# A minibinder for a bacterial histidine triad nucleotide-binding protein

The target is a bacterial histidine triad nucleotide-binding protein.

Target sequence: MKENIFEKIIKGELPCNKVYEDEHALAFHDLYPQAKVHVLIIPKIVLKTAKEVTEENKNLFGHLVLVAKKIAPELGLEDYKLMMNVGEASGQTVPHVHLHLLSPDYKSSL

Starting binder sequence: MDIDNLTAEEALEVGREIVADPSIRPSEVAEYFEDLIFKFGKSNPDVAKEALALLDDYTNRYVAKHGLKYNNLYRTVTYLGVFLKQ

Here is the predicted structure of the unmutated complex.
Amino acid sequence: MKENIFEKIIKGELPCNKVYEDEHALAFHDLYPQAKVHVLIIPKIVLKTAKEVTEENKNLFGHLVLVAKKIAPELGLEDYKLMMNVGEASGQTVPHVHLHLLSPDYKSSL
Amino acid sequence: MDIDNLTAEEALEVGREIVADPSIRPSEVAEYFEDLIFKFGKSNPDVAKEALALLDDYTNRYVAKHGLKYNNLYRTVTYLGVFLKQ
């Protein structure tokens, strides 16, 4: 199974502007930002879409939100948007779960 | 879309067919060009740069037709550009 761009970033084979990392998650600035602050928060394990959430892995999804809460003030954000595209028809084009953390000036087309 | 048995030039020609085929989903298009560029980007940089240009043009056309929610395709184009520069 071939690795996509996010999986190569996790392995260090592509560089990223890292914001946060722990055992379960990596957060980095989006290189194609849609707001003044646009960070992607991804699990280190491969989950293709949020449709793969289960009772067994639900805490990983909650962990992504906790990471957002932790890093938002460090990024100067009091209020922010959390967003996840689920499936290609909704705009998910990299098959690796990623939570968007966006400053409030995000483009209305989101 | 099996790239493992293709030369760089053959892979590029398959890429031209892929971006012209409206039945292929944009995630599948992106995966093909990721595989091409990761495989040939160091050994055949001119082929890989042309492949990236094809993906960029495809992305422009797809976003123009289907809306700005597909701007995420530009993320792939950008990261592949970073890969080719290192």

Every structure described here, and every gain, loss or tie in binding, is computed rather than measured.

## 1. N72G

With N72G, the binder's predicted hold on the target tightens greatly over that of the starting design. In binder helix 4, N72 hydrogen-bonds to the backbone of target G91, whereas glycine only grazes target T93. The contacts do not explain the gain, though removing the side chain may relieve crowding. This variant becomes the reference, on which further mutations are made.

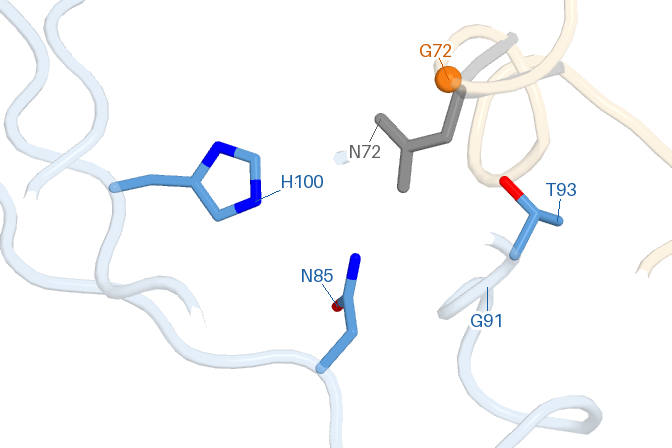
N72G beside target G91 and T93, with the old side chain gray, the new one orange and target residues blue. Dashes in these pictures mark polar contacts in a single prediction; the text counts only contacts that most of the models share.

## 2. Y74F

The Y74F mutation is predicted to leave affinity about the same. Either ring at this helix 4 position lies against target Y32, suggesting that the hydroxyl adds little. The reference keeps Y74.

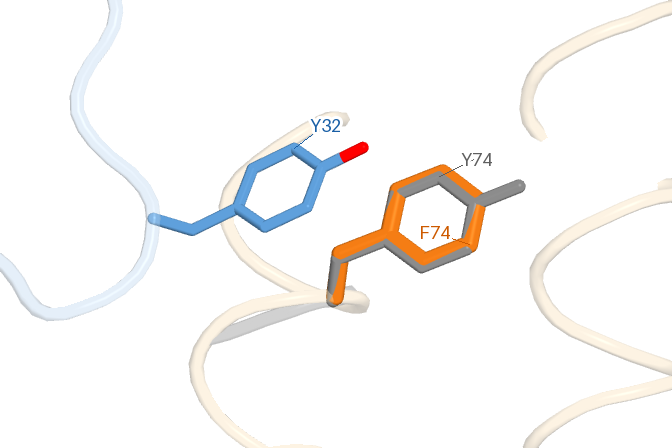
Y74F beside target Y32.

## 3. S27D + R75K

Against the reference, S27D + R75K likely loses heavily on computed binding. In helix 2, S27 hydrogen-bonds to target E88, while R75 in helix 4 forms a salt bridge with target D30. The variant cannot be placed reliably on the target. Aspartate may repel E88, but the effects of the mutations are not separated here.

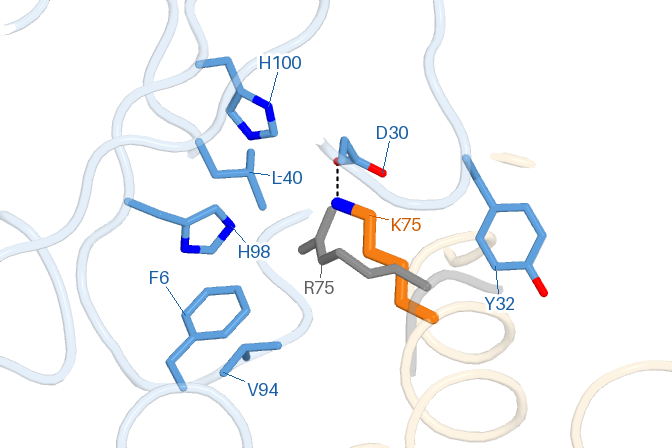
R75K among target F6, D30, L40 and H98.

## 4. R75Y

In the model, the R75Y variant looks like a much worse binder than the reference. Tyrosine preserves packing against target F6 and L40 and adds target L31 and Y32. However, the salt bridge to target D30 becomes a hydrogen bond, and the bond to target H98 disappears. Extra packing seems a poor substitute for positive charge.

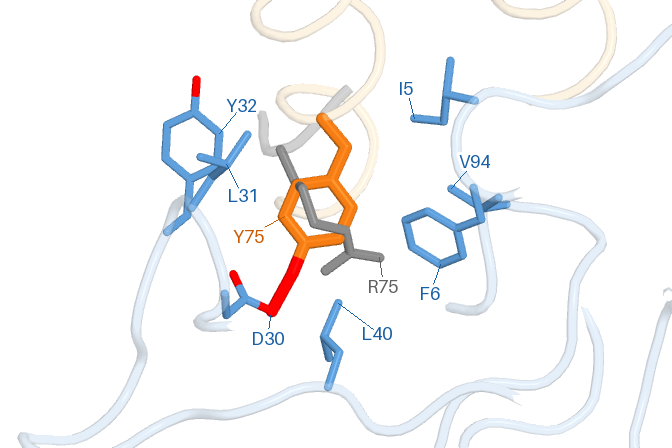
R75Y among target F6, D30, L31, Y32 and L40.

## 5. F83L

The F83L variant is expected to bind less tightly than the reference. Both side chains reach target L14 from helix 4, so the contacts leave the loss unexplained. The larger ring may cover this leucine better.

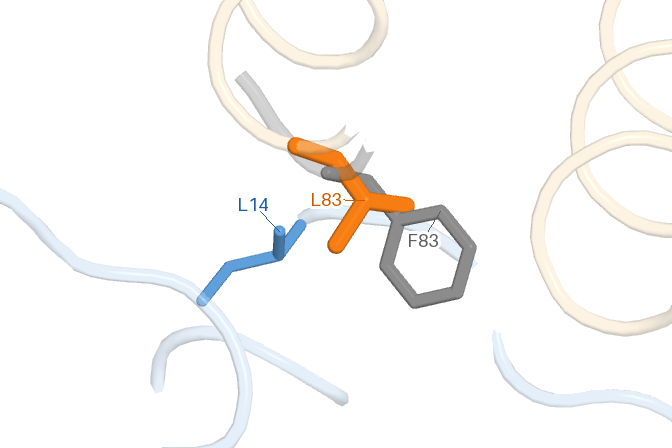
F83L beside target L14.

## 6. E34F + L73D

With E34F + L73D, the predicted hold loosens sharply. In the reference, E34 in helix 2 rests against target N4 and I5, and L73 in helix 4 against target T93. The variant yields no dependable arrangement. Burying a charge in place of leucine could be costly, though either mutation may contribute.

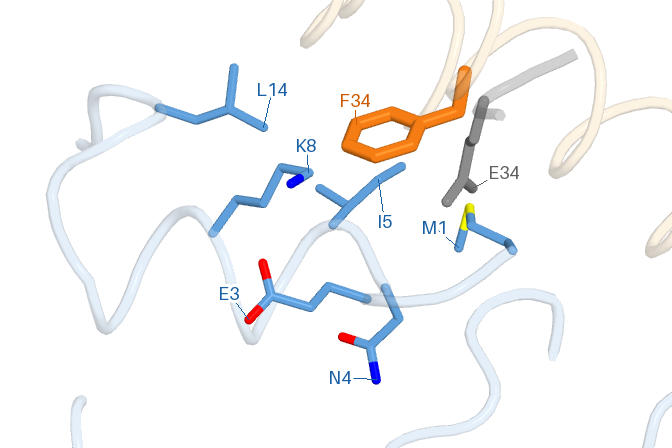
E34F near target N4, I5, K8 and L14.

## 7. L73D + L80H

The L73D + L80H pair severely compromises predicted affinity. It replaces the leucine against target T93 and another in helix 4 that only brushes target I5. The binding geometry becomes uncertain, perhaps because these polar replacements disturb how the helix packs.

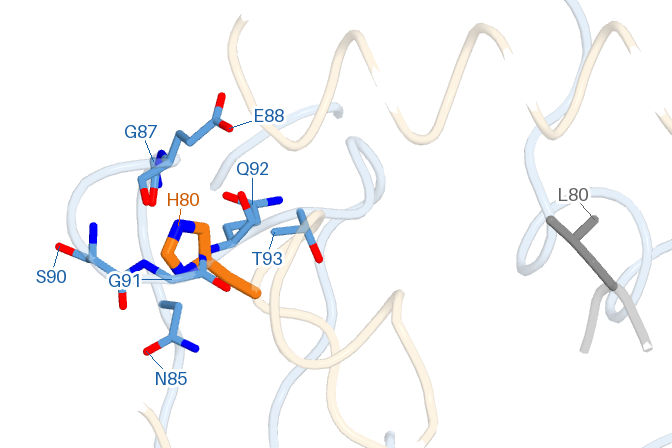
L80H, with the variant laid onto the reference pose and target N85, E88, G91 and T93 drawn.

## 8. N71R

Against the reference, N71R likely ties on modelled binding. Early in helix 4, asparagine touches target Y32 and hydrogen-bonds to target Q34. Arginine keeps the bond to Q34 and trades the Y32 contact for a hydrogen bond to target S109. The exchange appears even, and N71 stays.

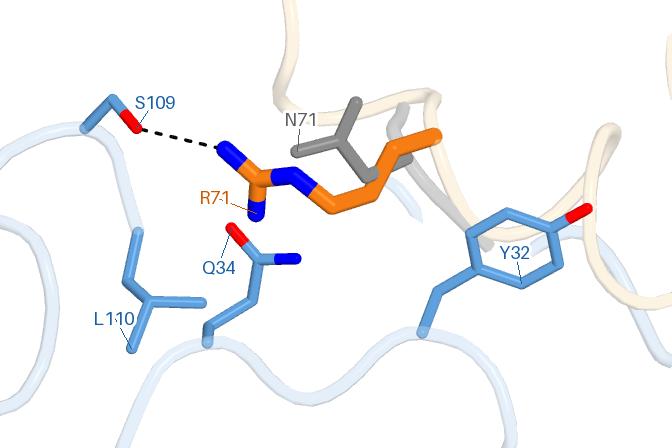
N71R near target Y32, Q34 and S109.

## 9. F83T + Q86N

The F83T + Q86N variant looks, by prediction, like a far poorer binder than the reference. Threonine scarcely reaches target L14, and binder V82 loses contact with target P15. The terminal Q86 only skims the target, and asparagine makes no lasting contact. Reduced hydrophobic packing is a plausible cause, although neither mutation is isolated.

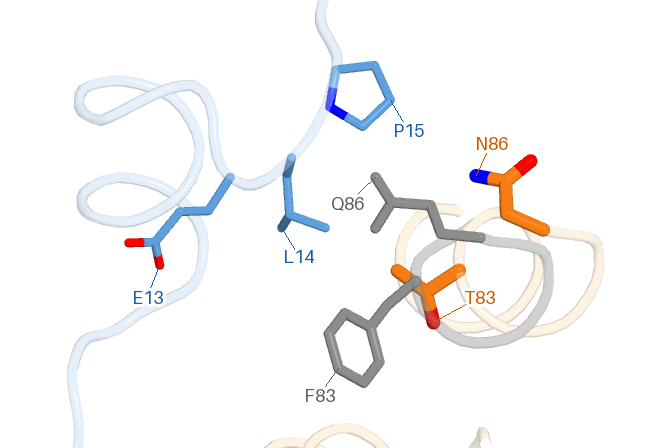
F83T + Q86N near target E13, L14 and P15.

## 10. R75K

The R75K variant is expected to bind less tightly than the reference. Lysine retains the salt bridge to target D30 and packing against target F6 and L40, but loses packing against D30 and the hydrogen bond to target H98. Charge alone seems insufficient, with arginine's broad guanidinium group offering more surface and more hydrogen-bond donors.

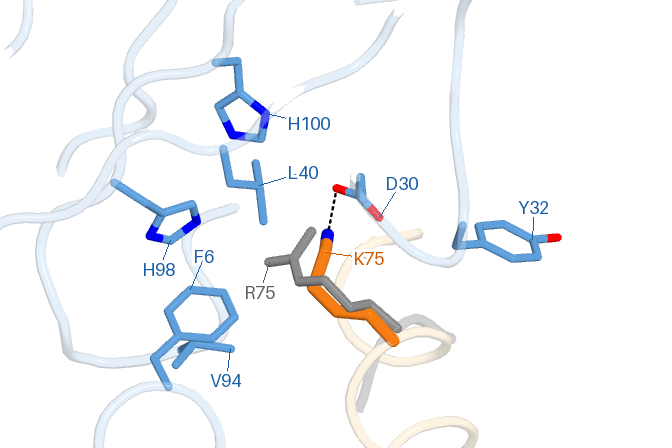
R75K among target F6, D30, L40 and H98.

## 11. D35Q + F38D

With D35Q + F38D, the modelled hold becomes far looser. In helix 2, Q35 settles against target K2, which D35 hardly reaches, and D38 forms a salt bridge with target K8 in place of the ring's packing. An ion pair, probably exposed to water, may not repay the lost nonpolar contact, though Q35 could share responsibility.

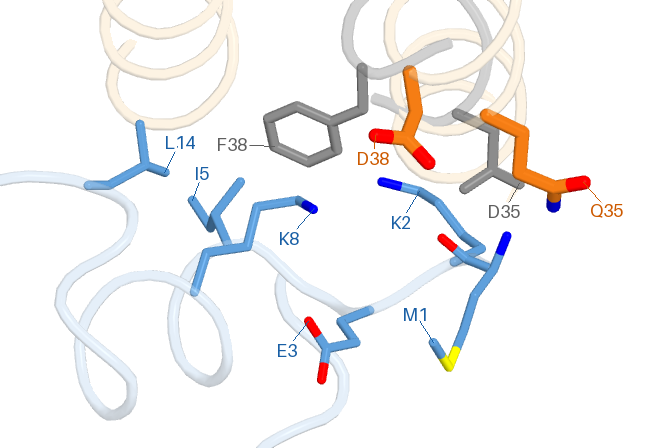
D35Q + F38D near target K2, I5 and K8.

## 12. S27D + Y79E

The S27D + Y79E pair greatly reduces computed affinity. In the reference, S27 bonds to target E88, and Y79 in helix 4 lies against target I5, I9, L14 and L31. No trustworthy complex emerges for the variant. Carboxylates would face an acid and a hydrophobic patch, and either pairing could be unfavorable.

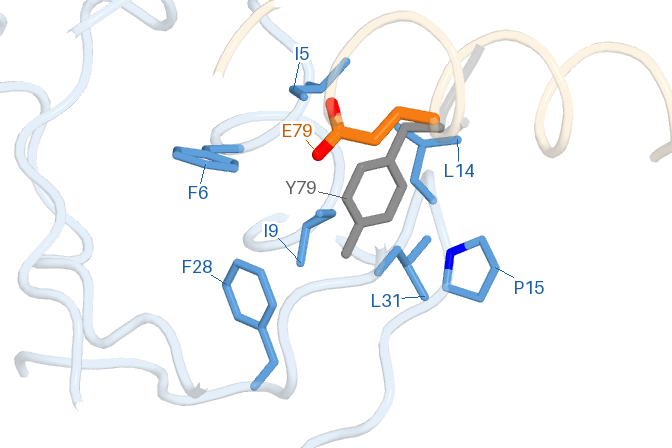
Y79E, with the variant laid onto the reference pose, near target I5, I9, L14 and L31.

## 13. V82A

Against the reference, V82A likely loses on predicted binding. Late in helix 4, valine meets the ring of target P15, whereas alanine has no persistent partner. A methyl group appears too short to span the gap.

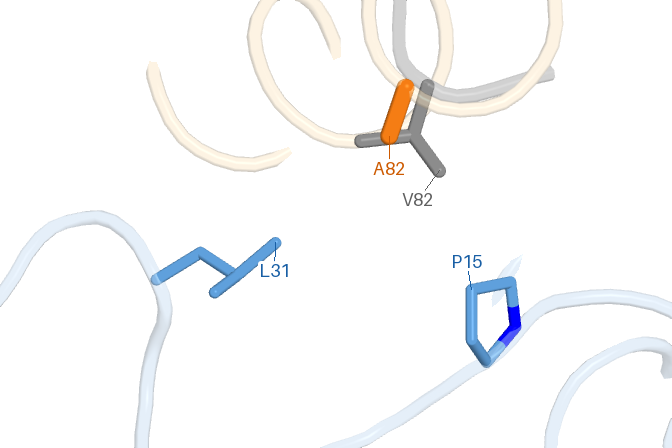
V82A near target P15 and L31.

## 14. F38A

As modelled, the F38A variant looks like a much weaker binder than the reference. Packing against target K8 gives way to contact with target M1, and the salt bridge between binder D4 and target K2 disappears. With no charge introduced, the result points to the value of a bulky nonpolar side chain here.

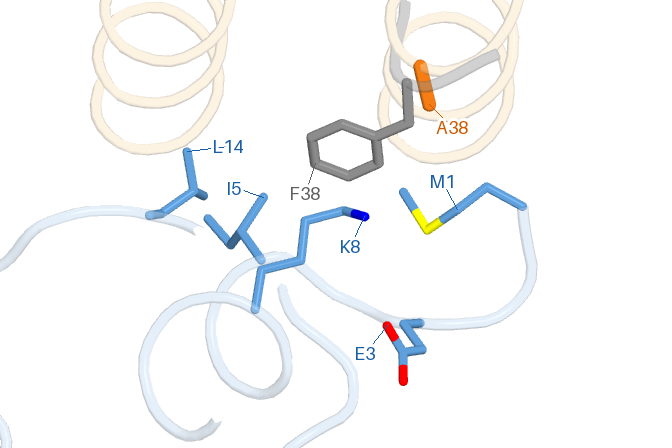
F38A near target M1, I5, K8 and L14.

## 15. I3V + Y79Q

The I3V + Y79Q variant is expected to bind more tightly than the reference. Neither residue at binder loop position 3 engages the target steadily. Glutamine gives up target I9 but keeps target I5, L14 and L31, and adds a hydrogen bond to the backbone of target P15. Elsewhere, binder L68 gains target K107 and L110, while binder N71 loses its contact with target Y32 and its bond to target Q34.

A neutral amide may suit a hydrophobic patch edged by accessible backbone, but a contribution from I3V cannot be excluded. Both mutations join N72G in the new reference.

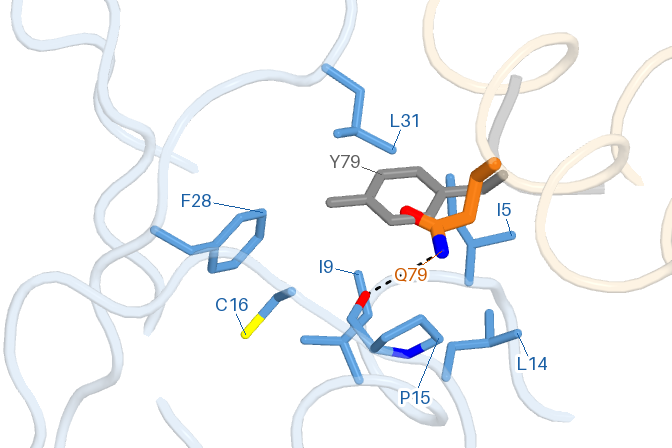
Y79Q among target I5, L14, P15 and L31.

## 16. E34F + K69R

With E34F + K69R, the predicted hold loosens relative to the new reference. F34 adds packing against target K8 and L14 but forfeits glutamate's hydrogen bond to the backbone of target I5. In the loop before helix 4, R69 keeps lysine's bond to the backbone of target A89 and adds contact with target S90. Binder F38 loses target I5, and binder L68 loses target K107 and L110, so the larger residues may displace useful neighbors.

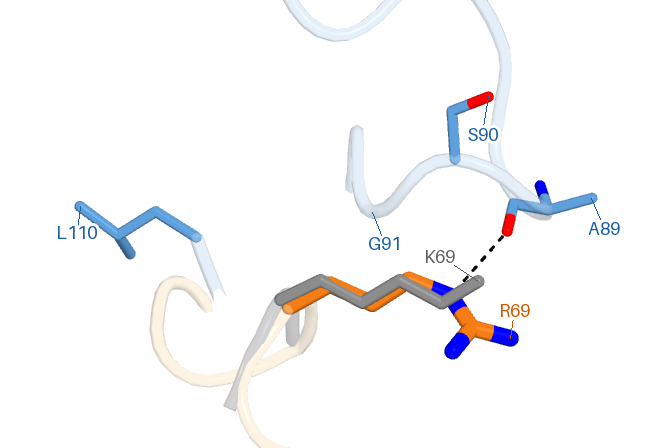
K69R near target A89, S90, G91 and L110.

## 17. L80H

The L80H mutation sharply compromises predicted affinity. L80 has no stable target contact, and histidine only grazes target I5 and L14. Yet binder E34 loses its hydrogen bond to I5, and binder F38 its packing there. Leucine may act indirectly, holding the binder's helices in position.

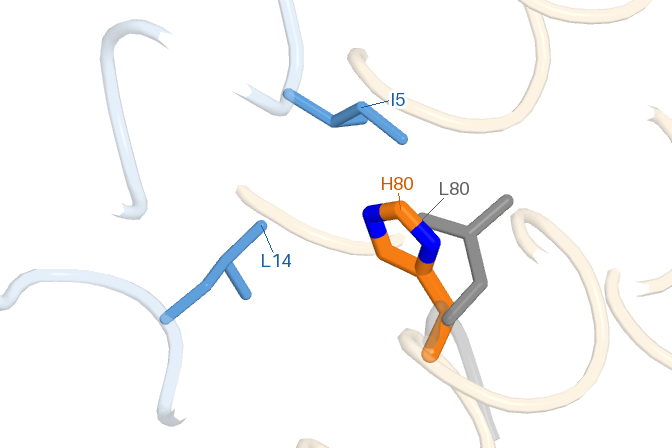
L80H near target I5 and L14.

## 18. L80H + F83Q

Against the reference, L80H + F83Q likely loses by a wide margin on computed binding. The ring against target L14 is removed along with L80, and the binder's placement becomes unreliable. Since L80H alone is already very costly, the share of F83Q is unknown.

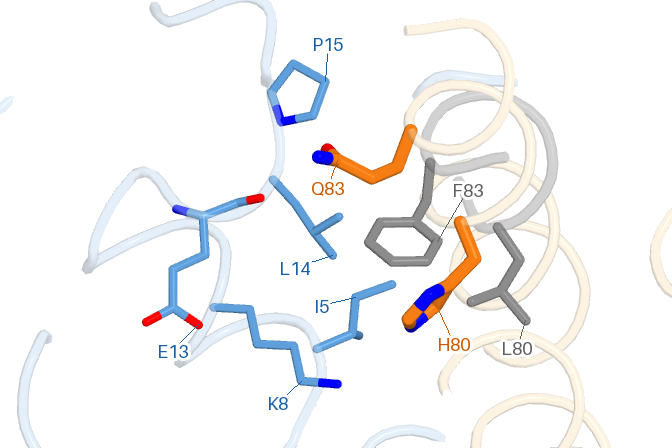
L80H + F83Q near target I5, L14 and P15.

## The final design and what the target favors

The best design carries I3V + N72G + Y79Q. It is predicted to bind far better than the starting design, with a confidently modelled interface.

Final binder sequence: MDVDNLTAEEALEVGREIVADPSIRPSEVAEYFEDLIFKFGKSNPDVAKEALALLDDYTNRYVAKHGLKYNGLYRTVTQLGVFLKQ

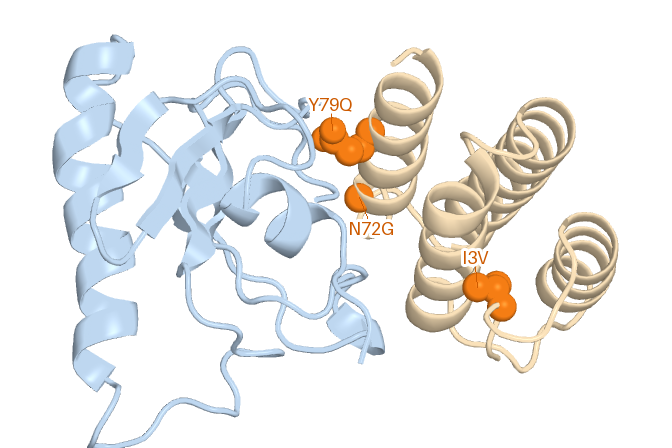
The final complex, with the target pale blue, the binder pale orange and side chains that differ from the start as orange spheres.

The predictions favor arginine at binder position 75, pairing with target D30 beside F6 and L40. They favor nonpolar bulk from binder F38, V82 and F83 over the target surface formed by I5, K8, L14 and P15. Glycine is preferred to asparagine at 72, and glutamine at 79 does well alongside V3. Position 74 accepts tyrosine or phenylalanine, and 71 accepts asparagine or arginine.

The predictions disfavor shrinking binder residues 38, 82 or 83, replacing R75 with lysine or tyrosine, and exchanging L80 for histidine, even though it makes little contact. On the less certain evidence of paired mutations, they also favor keeping binder S27 against target E88, E34 against target I5 and L73 against target T93, and avoiding acidic side chains at 27, 38, 73 and 79.